A tyrosine on a β-strand, neighboured by a phenylalanine and an arginine, is the landmark of this site on 7,8-dihydroneopterin aldolase from Apibacter. Nearby lie a short helical stretch and a proline-rich loop. The binder is a helical miniprotein of 70 residues. Every structure and every outcome described here comes from computation, and none has been measured.

Target sequence: MEKIKLKNIRIYANHGCMAEEAKIGSFYLINLTVWMDLKMAGLSDNLTDTVNYGDLTNIIKAQMHKRSNLLENIAHRILFEINLQFPTINKAKISVEKINPPVNADLDTVKVTFKKKFN

Starting binder: QPSSLELVEIQRERKERQYREPPDAAANASGGDPRERERAAESAKLLLESIAIIEELLRELEEEEREAQQ

In silico complex, binder last:
Amino acid sequence: MEKIKLKNIRIYANHGCMAEEAKIGSFYLINLTVWMDLKMAGLSDNLTDTVNYGDLTNIIKAQMHKRSNLLENIAHRILFEINLQFPTINKAKISVEKINPPVNADLDTVKVTFKKKFN
Amino acid sequence: QPSSLELVEIQRERKERQYREPPDAAANASGGDPRERERAAESAKLLLESIAIIEELLRELEEEEREAQQ
Repeated sequence: MEKIKLKNIRIYANHGCMAEEAKIGSFYLINLTVWMDLKMAGLSDNLTDTVNYGDLTNIIKAQMHKRSNLLENIAHRILFEINLQFPTINKAKISVEKINPPVNADLDTVKVTFKKKFN
Repeated sequence: QPSSLELVEIQRERKERQYREPPDAAANASGGDPRERERAAESAKLLLESIAIIEELLRELEEEEREAQQ
């Protein structure tokens, strides 16, 4: 089954459990893959036979600007909204990566990855 | 568990390091792409703004801790 991939969408946002994170903010990297039948779009060259990746990025941006405590909540909300708006998508995978998180450990990022069948 | 002060100090150090050593430094140096330079400048601006916010928060947290010890 064919797929569309949006790679390394970079967004600055204010998620996290710490109250100070509402003001401080962090960089996030979002990766989205959606699986759907794209054979007709390949034949027709018609935008109505596919999902506009601009619409997918707008969903991601809008959800990333609604503050969450957990990366898991962000991942859930984005998949829920994509499923709601694009019923022709069969499956989606999202990763939400927080750069330089406030943890007392020597690590670069924390990433959560959700994969969900829509149908 | 680390205190809020301790975690905010960690964020300052990491953002300062990211400002000095941006993650795409090698690609930017070799490319000279105007779009990549603009993206790097915007990232640097956001980092400086967040560091300024952190420094204000640290002053407030340190003052609160000092007052609580009186």

The binder's first helix runs past target M18, E20 and I24 and along the loop around P102. Its third helix faces target R10, Y12, F27, K23 and I24. All edits are to the binder, and each design is built from and compared with the reference, the best design so far.

## Design 1: S4A

S4A is predicted to be harmless. Serine 4, early in the first helix, only grazes target M18 and E20, and alanine does the same. The hydroxyl seems to contribute little here. The starting binder remains the reference.

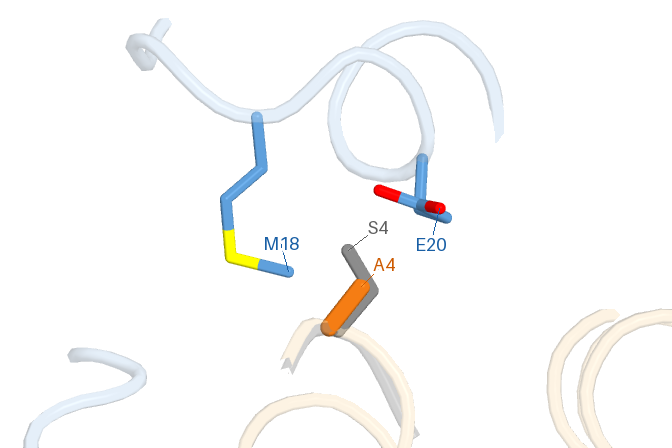
S4A beside target M18 and E20, with the old side chain gray, the new one orange and target residues blue. Here and below, any dashes link polar atoms that lie close in one sampled model; the description keeps to bonds found in a majority of the models.

## Design 2: R14I, L47G

With R14I and L47G, predicted affinity decreases sharply. In the reference, binder R14 lies against target N100 and hydrogen-bonds to the backbone of P101, V103 and A105, while binder L47 rests on target F27. The variant cannot be placed reliably on the target. Isoleucine cannot make arginine's hydrogen bonds, and glycine both removes a hydrophobic side chain and loosens a helix, so either edit could be responsible. Both are dropped.

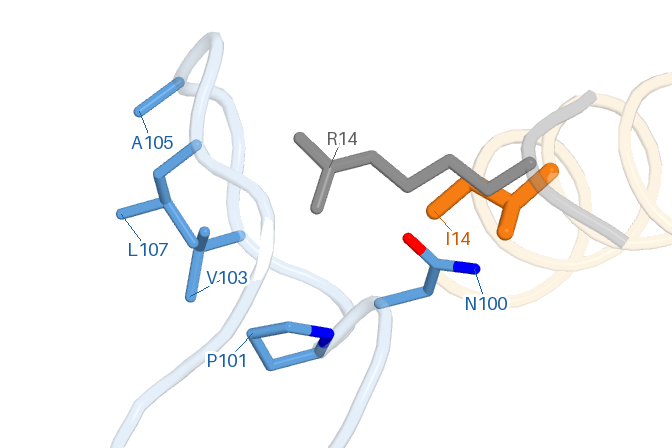
R14I with target N100, P101, V103, A105 and L107.

## Design 3: S43D

S43D leaves predicted affinity about where it was. On the third helix, serine's hydrogen bond to target R10 becomes a salt bridge, and the aspartate also touches target F27. Binder R14 gains a hydrogen bond to the backbone of target L107. However, binder R39 now sits against target R10, and repulsion between the arginines may offset the gains. The reference is unchanged.

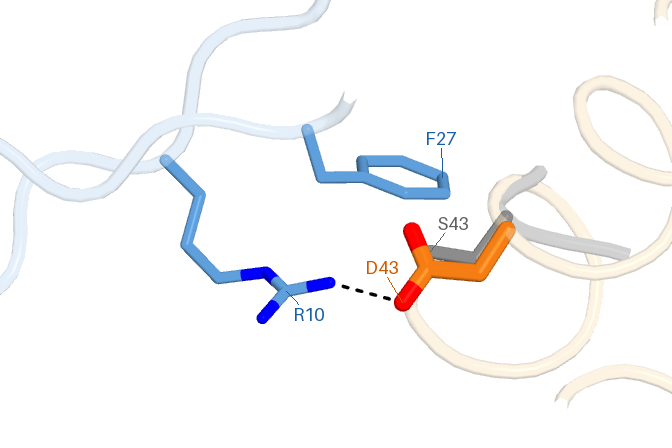
S43D with target R10 and F27.

## Design 4: S4A, R14I, E36A, S43D

Together, S4A, R14I, E36A and S43D are predicted to be helpful. Binder I14 trades arginine's backbone hydrogen bonds for nonpolar contact with target N100 and P102, and D43 again pairs with target R10. A4 skims target E20, while position 36 stays off the interface.

The surrounding contacts shift too. Binder I10 reaches target P102, Q18 reaches F27 and S50 hydrogen-bonds to Y12. Binder K15 loses its hydrogen bond to target Y12, L46 leaves F27 and I53 leaves I24.

No single edit can take the credit, but isoleucine is evidently acceptable at 14, which makes L47G the likelier problem in design 2. This design becomes the reference, with all four edits.

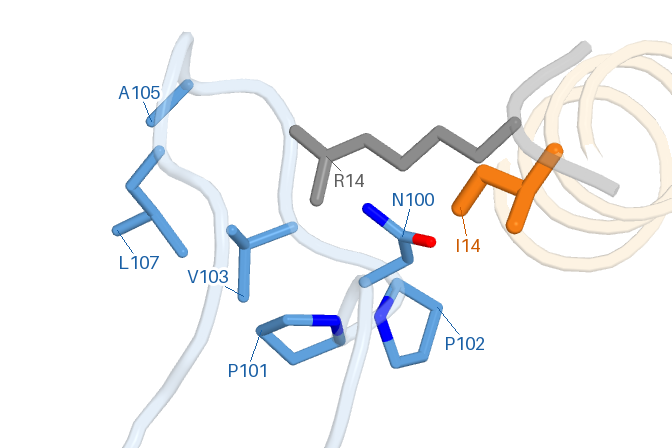
R14I beside the target loop, including N100, P101, P102 and V103.

## Design 5: K15V, R17H

The pair K15V and R17H is predicted to be very harmful. Binder K15 hydrogen-bonds to the backbone of target G25, whereas R17 only brushes target N100. After the edits, no dependable binding arrangement emerges. Valine is short and has no side-chain donor, so losing the bond to G25 is a plausible cause, though R17H is not cleared. Neither edit is kept.

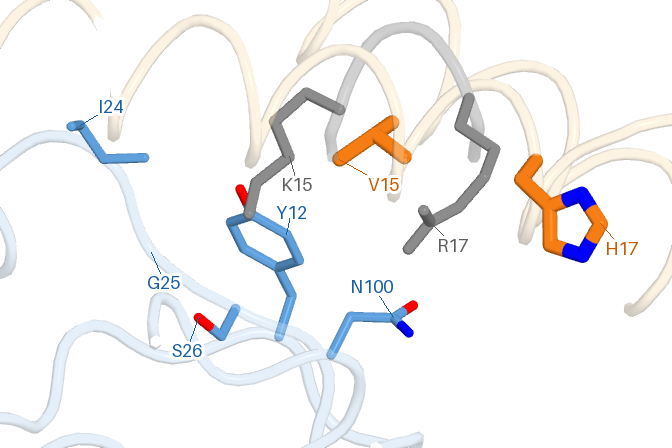
K15V and R17H laid onto the earlier design's pose, near target Y12, I24, G25 and N100.

## Design 6: R17I, D43N, L46E, S50P

Predicted affinity falls steeply with R17I, D43N, L46E and S50P. The model no longer settles on a complex, so only the old contacts offer clues. Asparagine lacks the charge that binder D43 offers target R10, and glutamate puts a charge where L46 lies against target Y12. Proline removes the hydrogen bonds from S50 to target Y12 and the I24 backbone, and may kink the third helix. R17 has just a faint contact with target N100 to lose. The causes cannot be separated, and the reference stands.

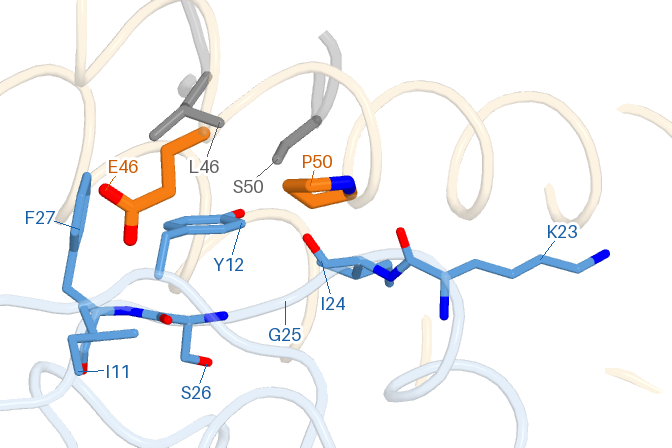
S50P and L46E laid onto the earlier design's pose, near target Y12, I24 and F27.

## Design 7: K45E, S50A

With K45E and S50A, predicted affinity increases. Position 45 has no lasting contact with the target before or after. Binder A50 gives up serine's hydrogen bonds and only lightly touches target Y12 and I24, while binder Q1 comes to rest on target M18.

Those hydrogen bonds therefore appear dispensable. Alanine favors helices and avoids burying a polar group, which may help, but K45E could contribute as well. Both edits enter the reference.

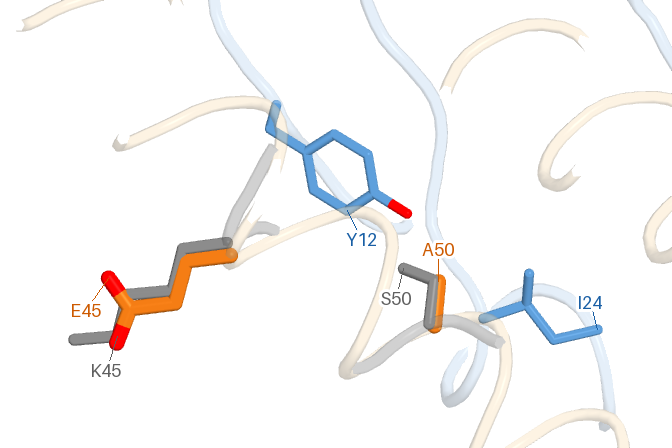
S50A and K45E, with target Y12 and I24.

## Design 8: P2L, E9R, E42D

P2L, E9R and E42D raise predicted affinity. Near the binder's N-terminus, P2 grazes only target M18, whereas leucine also skims P102, V103 and N104. Binder Q1 loses its contact with M18, and positions 9 and 42 remain clear of the target. Leucine may loosely cover this largely nonpolar patch, but such light contacts are a weak explanation. All three edits carry forward.

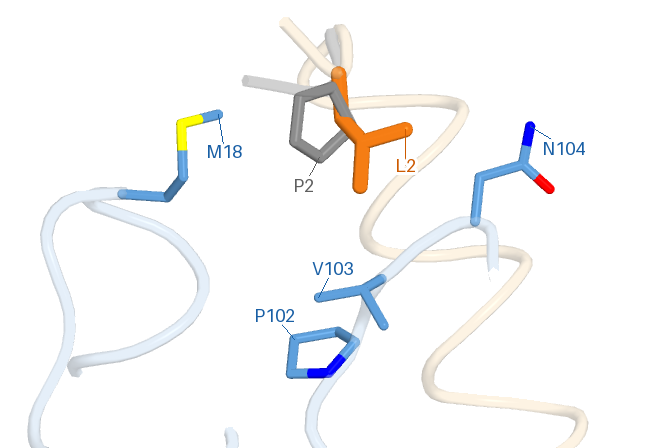
P2L with target M18, P102, V103 and N104.

## Design 9: Q11E

Q11E on its own is predicted to be helpful. Glutamate lies against target I24 and P102 just as glutamine does, and elsewhere binder K15 loses contact with target Y12. The contacts do not explain the gain. One possibility is that the new charge steadies the first helix by pairing with binder K15, a turn away. E11 joins the reference.

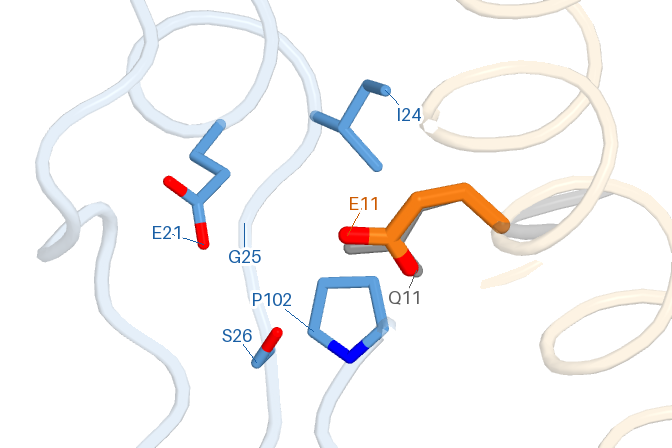
Q11E among target E21, I24, G25, S26 and P102.

## Design 10: E38Q, A44I

Combining E38Q with A44I is predicted to be severely harmful. Neither position, both on the third helix, engages the target in the reference, yet the variant yields no trustworthy complex. Interface contacts offer no explanation. A bulky, branched isoleucine might disturb the binder's own packing. The edits are discarded.

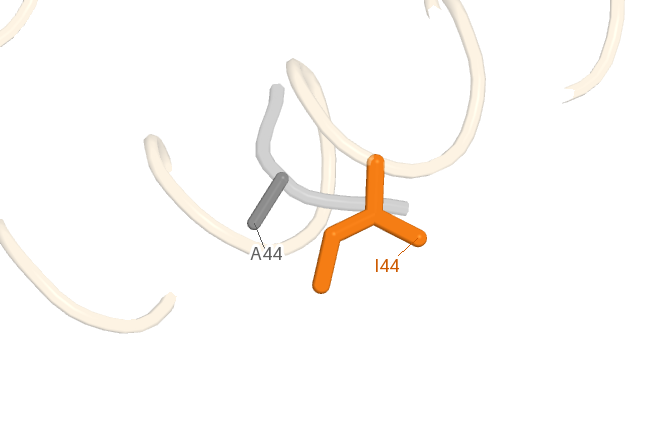
A44I laid onto the earlier design's pose, with no target residue close enough to draw.

## Design 11: P22A, E38Q, A52E

P22A, E38Q and A52E make little difference to predicted affinity. Position 22 is in a loop and the others are on the third helix, all without persistent target contact. Since E38Q is tolerated here, suspicion for design 10 shifts toward A44I. The reference stays as it is.

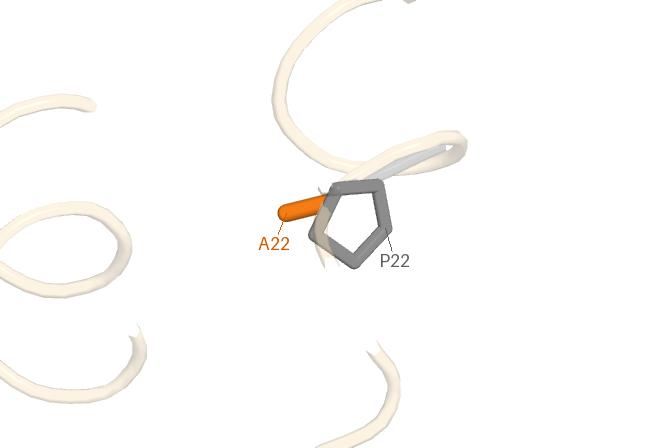
P22A, with no target residue close enough to draw.

## Design 12: L2E, I14R, K15R, I54L

A large decrease in predicted affinity follows L2E, I14R, K15R and I54L. The binder's placement becomes uncertain. The edits affect L2 near target M18, I14 against target N100, K15 at the target G25 backbone and I54 against target I24.

The starting binder accommodates arginine at 14, so that edit alone is a doubtful explanation. This is another poor result involving K15, but again other edits accompany it. None is retained.

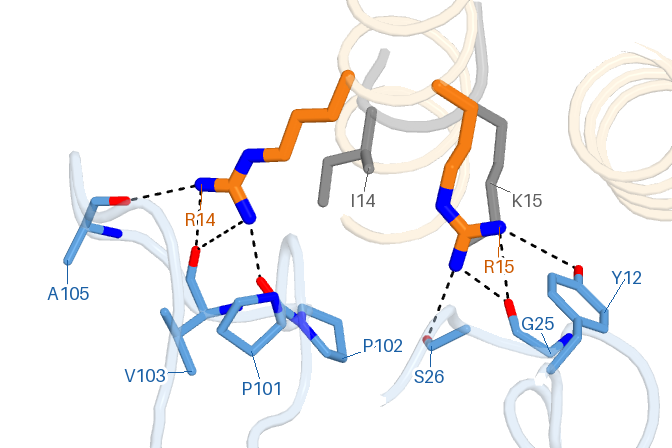
I14R and K15R with target Y12, G25, S26, P101 and P102.

## Design 13: L48G

L48G is predicted to be harmless. Neither leucine nor glycine at 48 holds any contact with the target. The third helix can apparently tolerate a glycine, which suggests that the trouble in design 2 is specific to position 47, perhaps its contact with target F27. The reference keeps L48.

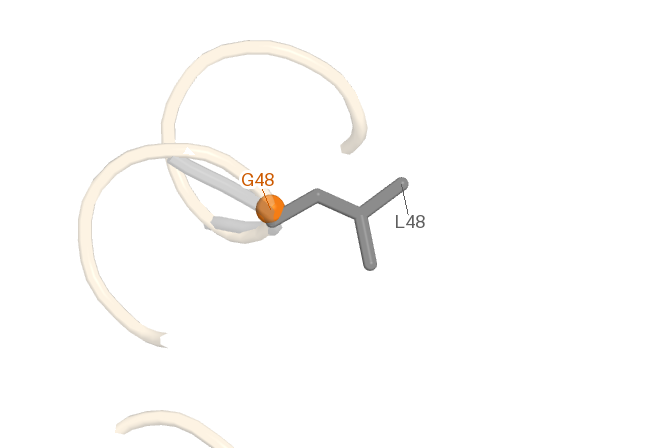
L48G, with no target residue close enough to draw.

## Design 14: L46I

Predicted affinity holds steady with L46I. Isoleucine sits against target Y12 as leucine does, and binder K15 regains contact with that tyrosine. Either aliphatic shape seems to suit the aromatic ring. The edit is not adopted.

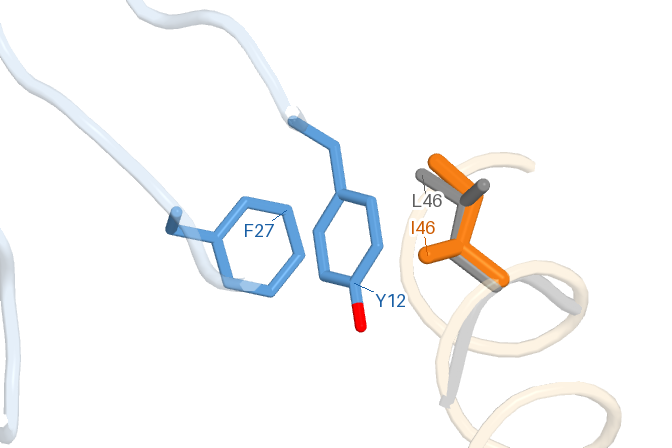
L46I with target Y12 and F27.

## Design 15: V8I, I10V, D43N, A50V

V8I, I10V, D43N and A50V are predicted to be harmful as a set. Binder I8 keeps the contact with target E20, while V10 keeps target P102 but loses N104. N43 still touches target F27 but has no salt bridge to R10, and V50 presses more fully against target Y12 and I24.

Elsewhere, binder E11 approaches the like-charged target E21, binder L7 leaves E21, and binder R39 meets target R10. Poorer charge pairing and crowding at 50 are both plausible causes. The reference is retained.

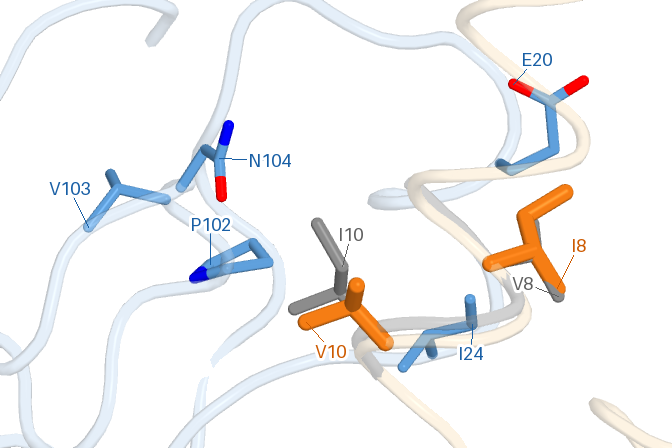
I10V and V8I with target E20, I24, P102, V103 and N104.

## Design 16: I10K

I10K has no appreciable effect on predicted affinity. Lysine stays against target P102, presumably through its hydrocarbon stem, but loses N104. That lost contact is thus unlikely to explain design 15 by itself. The reference keeps I10.

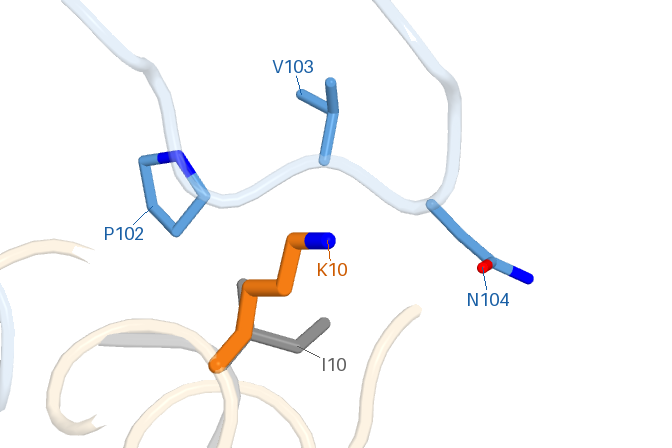
I10K beside target P102, V103 and N104.

## Design 17: I10A, A50L

Predicted affinity decreases with I10A and A50L. Binder A10 touches target P102 but not N104, and L50 makes fuller contact with target Y12 and I24. Binder L46 gains target F27, but L47 loses it, I53 loses target K23 and L57 loses target E20.

These losses along the third helix suggest that a larger residue at 50 props it away from the target. That reading also fits design 15, although both designs shorten residue 10 as well. Neither edit is kept.

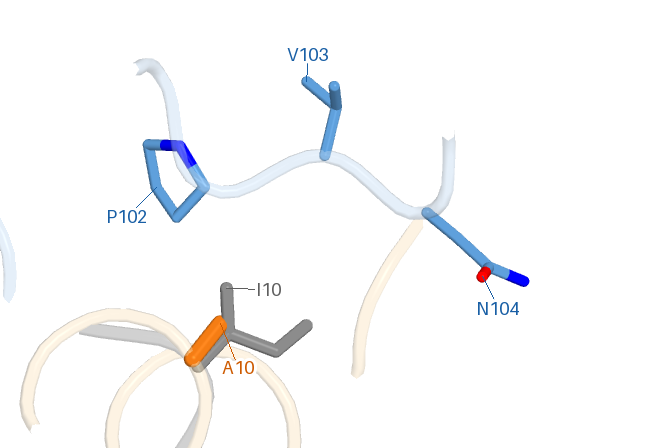
I10A beside target P102, V103 and N104.

## Design 18: E13R, L46I, I51L

E13R, L46I and I51L are predicted to be harmless. Positions 13 and 51 stay off the interface. Binder I46 touches target F27 as well as Y12, V8 reaches target I24, and K15 meets target Y12. The added contacts bring no clear benefit, and the reference is unchanged.

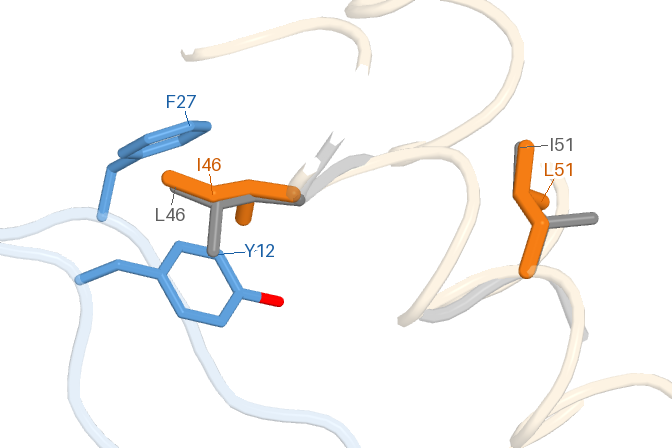
L46I and I51L, with target Y12 and F27.

## Design 19: G31P

With G31P, predicted affinity is essentially the same. This loop position makes no sustained target contact with either residue, and the loop seems to accept the stiffer proline. The edit is not carried forward.

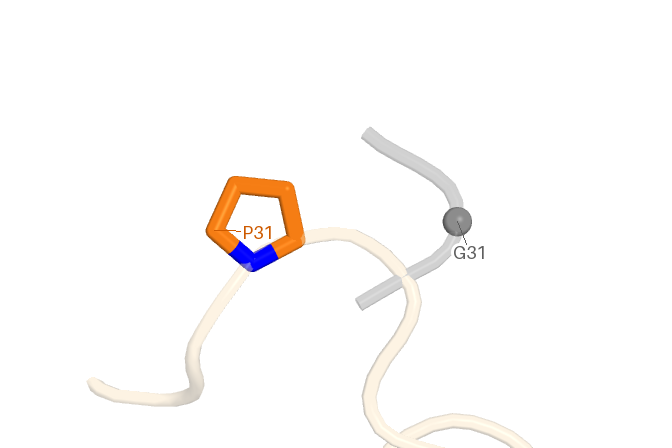
G31P with the old binder laid onto the new pose and no target residue close enough to draw.

## What the target wants

The best binder overall is design 9, which carries P2L, S4A, E9R, Q11E, R14I, E36A, E42D, S43D, K45E and S50A. Its predicted affinity is far higher than the starting binder's, and its interface is modelled with confidence.

Final binder: QLSALELVRIEREIKERQYREPPDAAANASGGDPRARERAADDAELLLEAIAIIEELLRELEEEEREAQQ

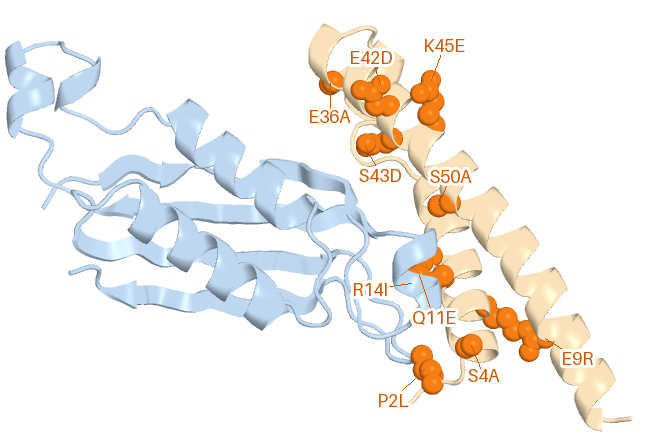
The whole final complex, with the target pale blue, the binder pale orange and the side chains that differ from the start as orange spheres.

The predictions favor a largely nonpolar interface with a few well-placed polar groups. On the first helix, binder L7, I10 and I14 cover target M18 and the loop from N100 to N104, while A4 and V8 meet target E20. Lysine also serves at 10. Glutamate is preferred to glutamine at 11, against target I24 and P102. Binder K15 hydrogen-bonds to the target G25 backbone and Q18 to target N100, so side chains able to make those bonds seem worth keeping.

On the third helix, the models favor leucine or isoleucine at 46 against target Y12, leucine at 47 against F27, and aliphatic residues at 53, 54 and 57 around I24. Aspartate at 43 complements target R10, though it brings no predicted gain alone. Position 50 appears to need a small residue such as alanine.

The predictions argue against bulk or proline at 50, glycine at 47, isoleucine at 44, a charge at 46, asparagine at 43 and replacing K15. Each of these cautions is inferred from designs with several edits, so it marks a likely risk without isolating a cause.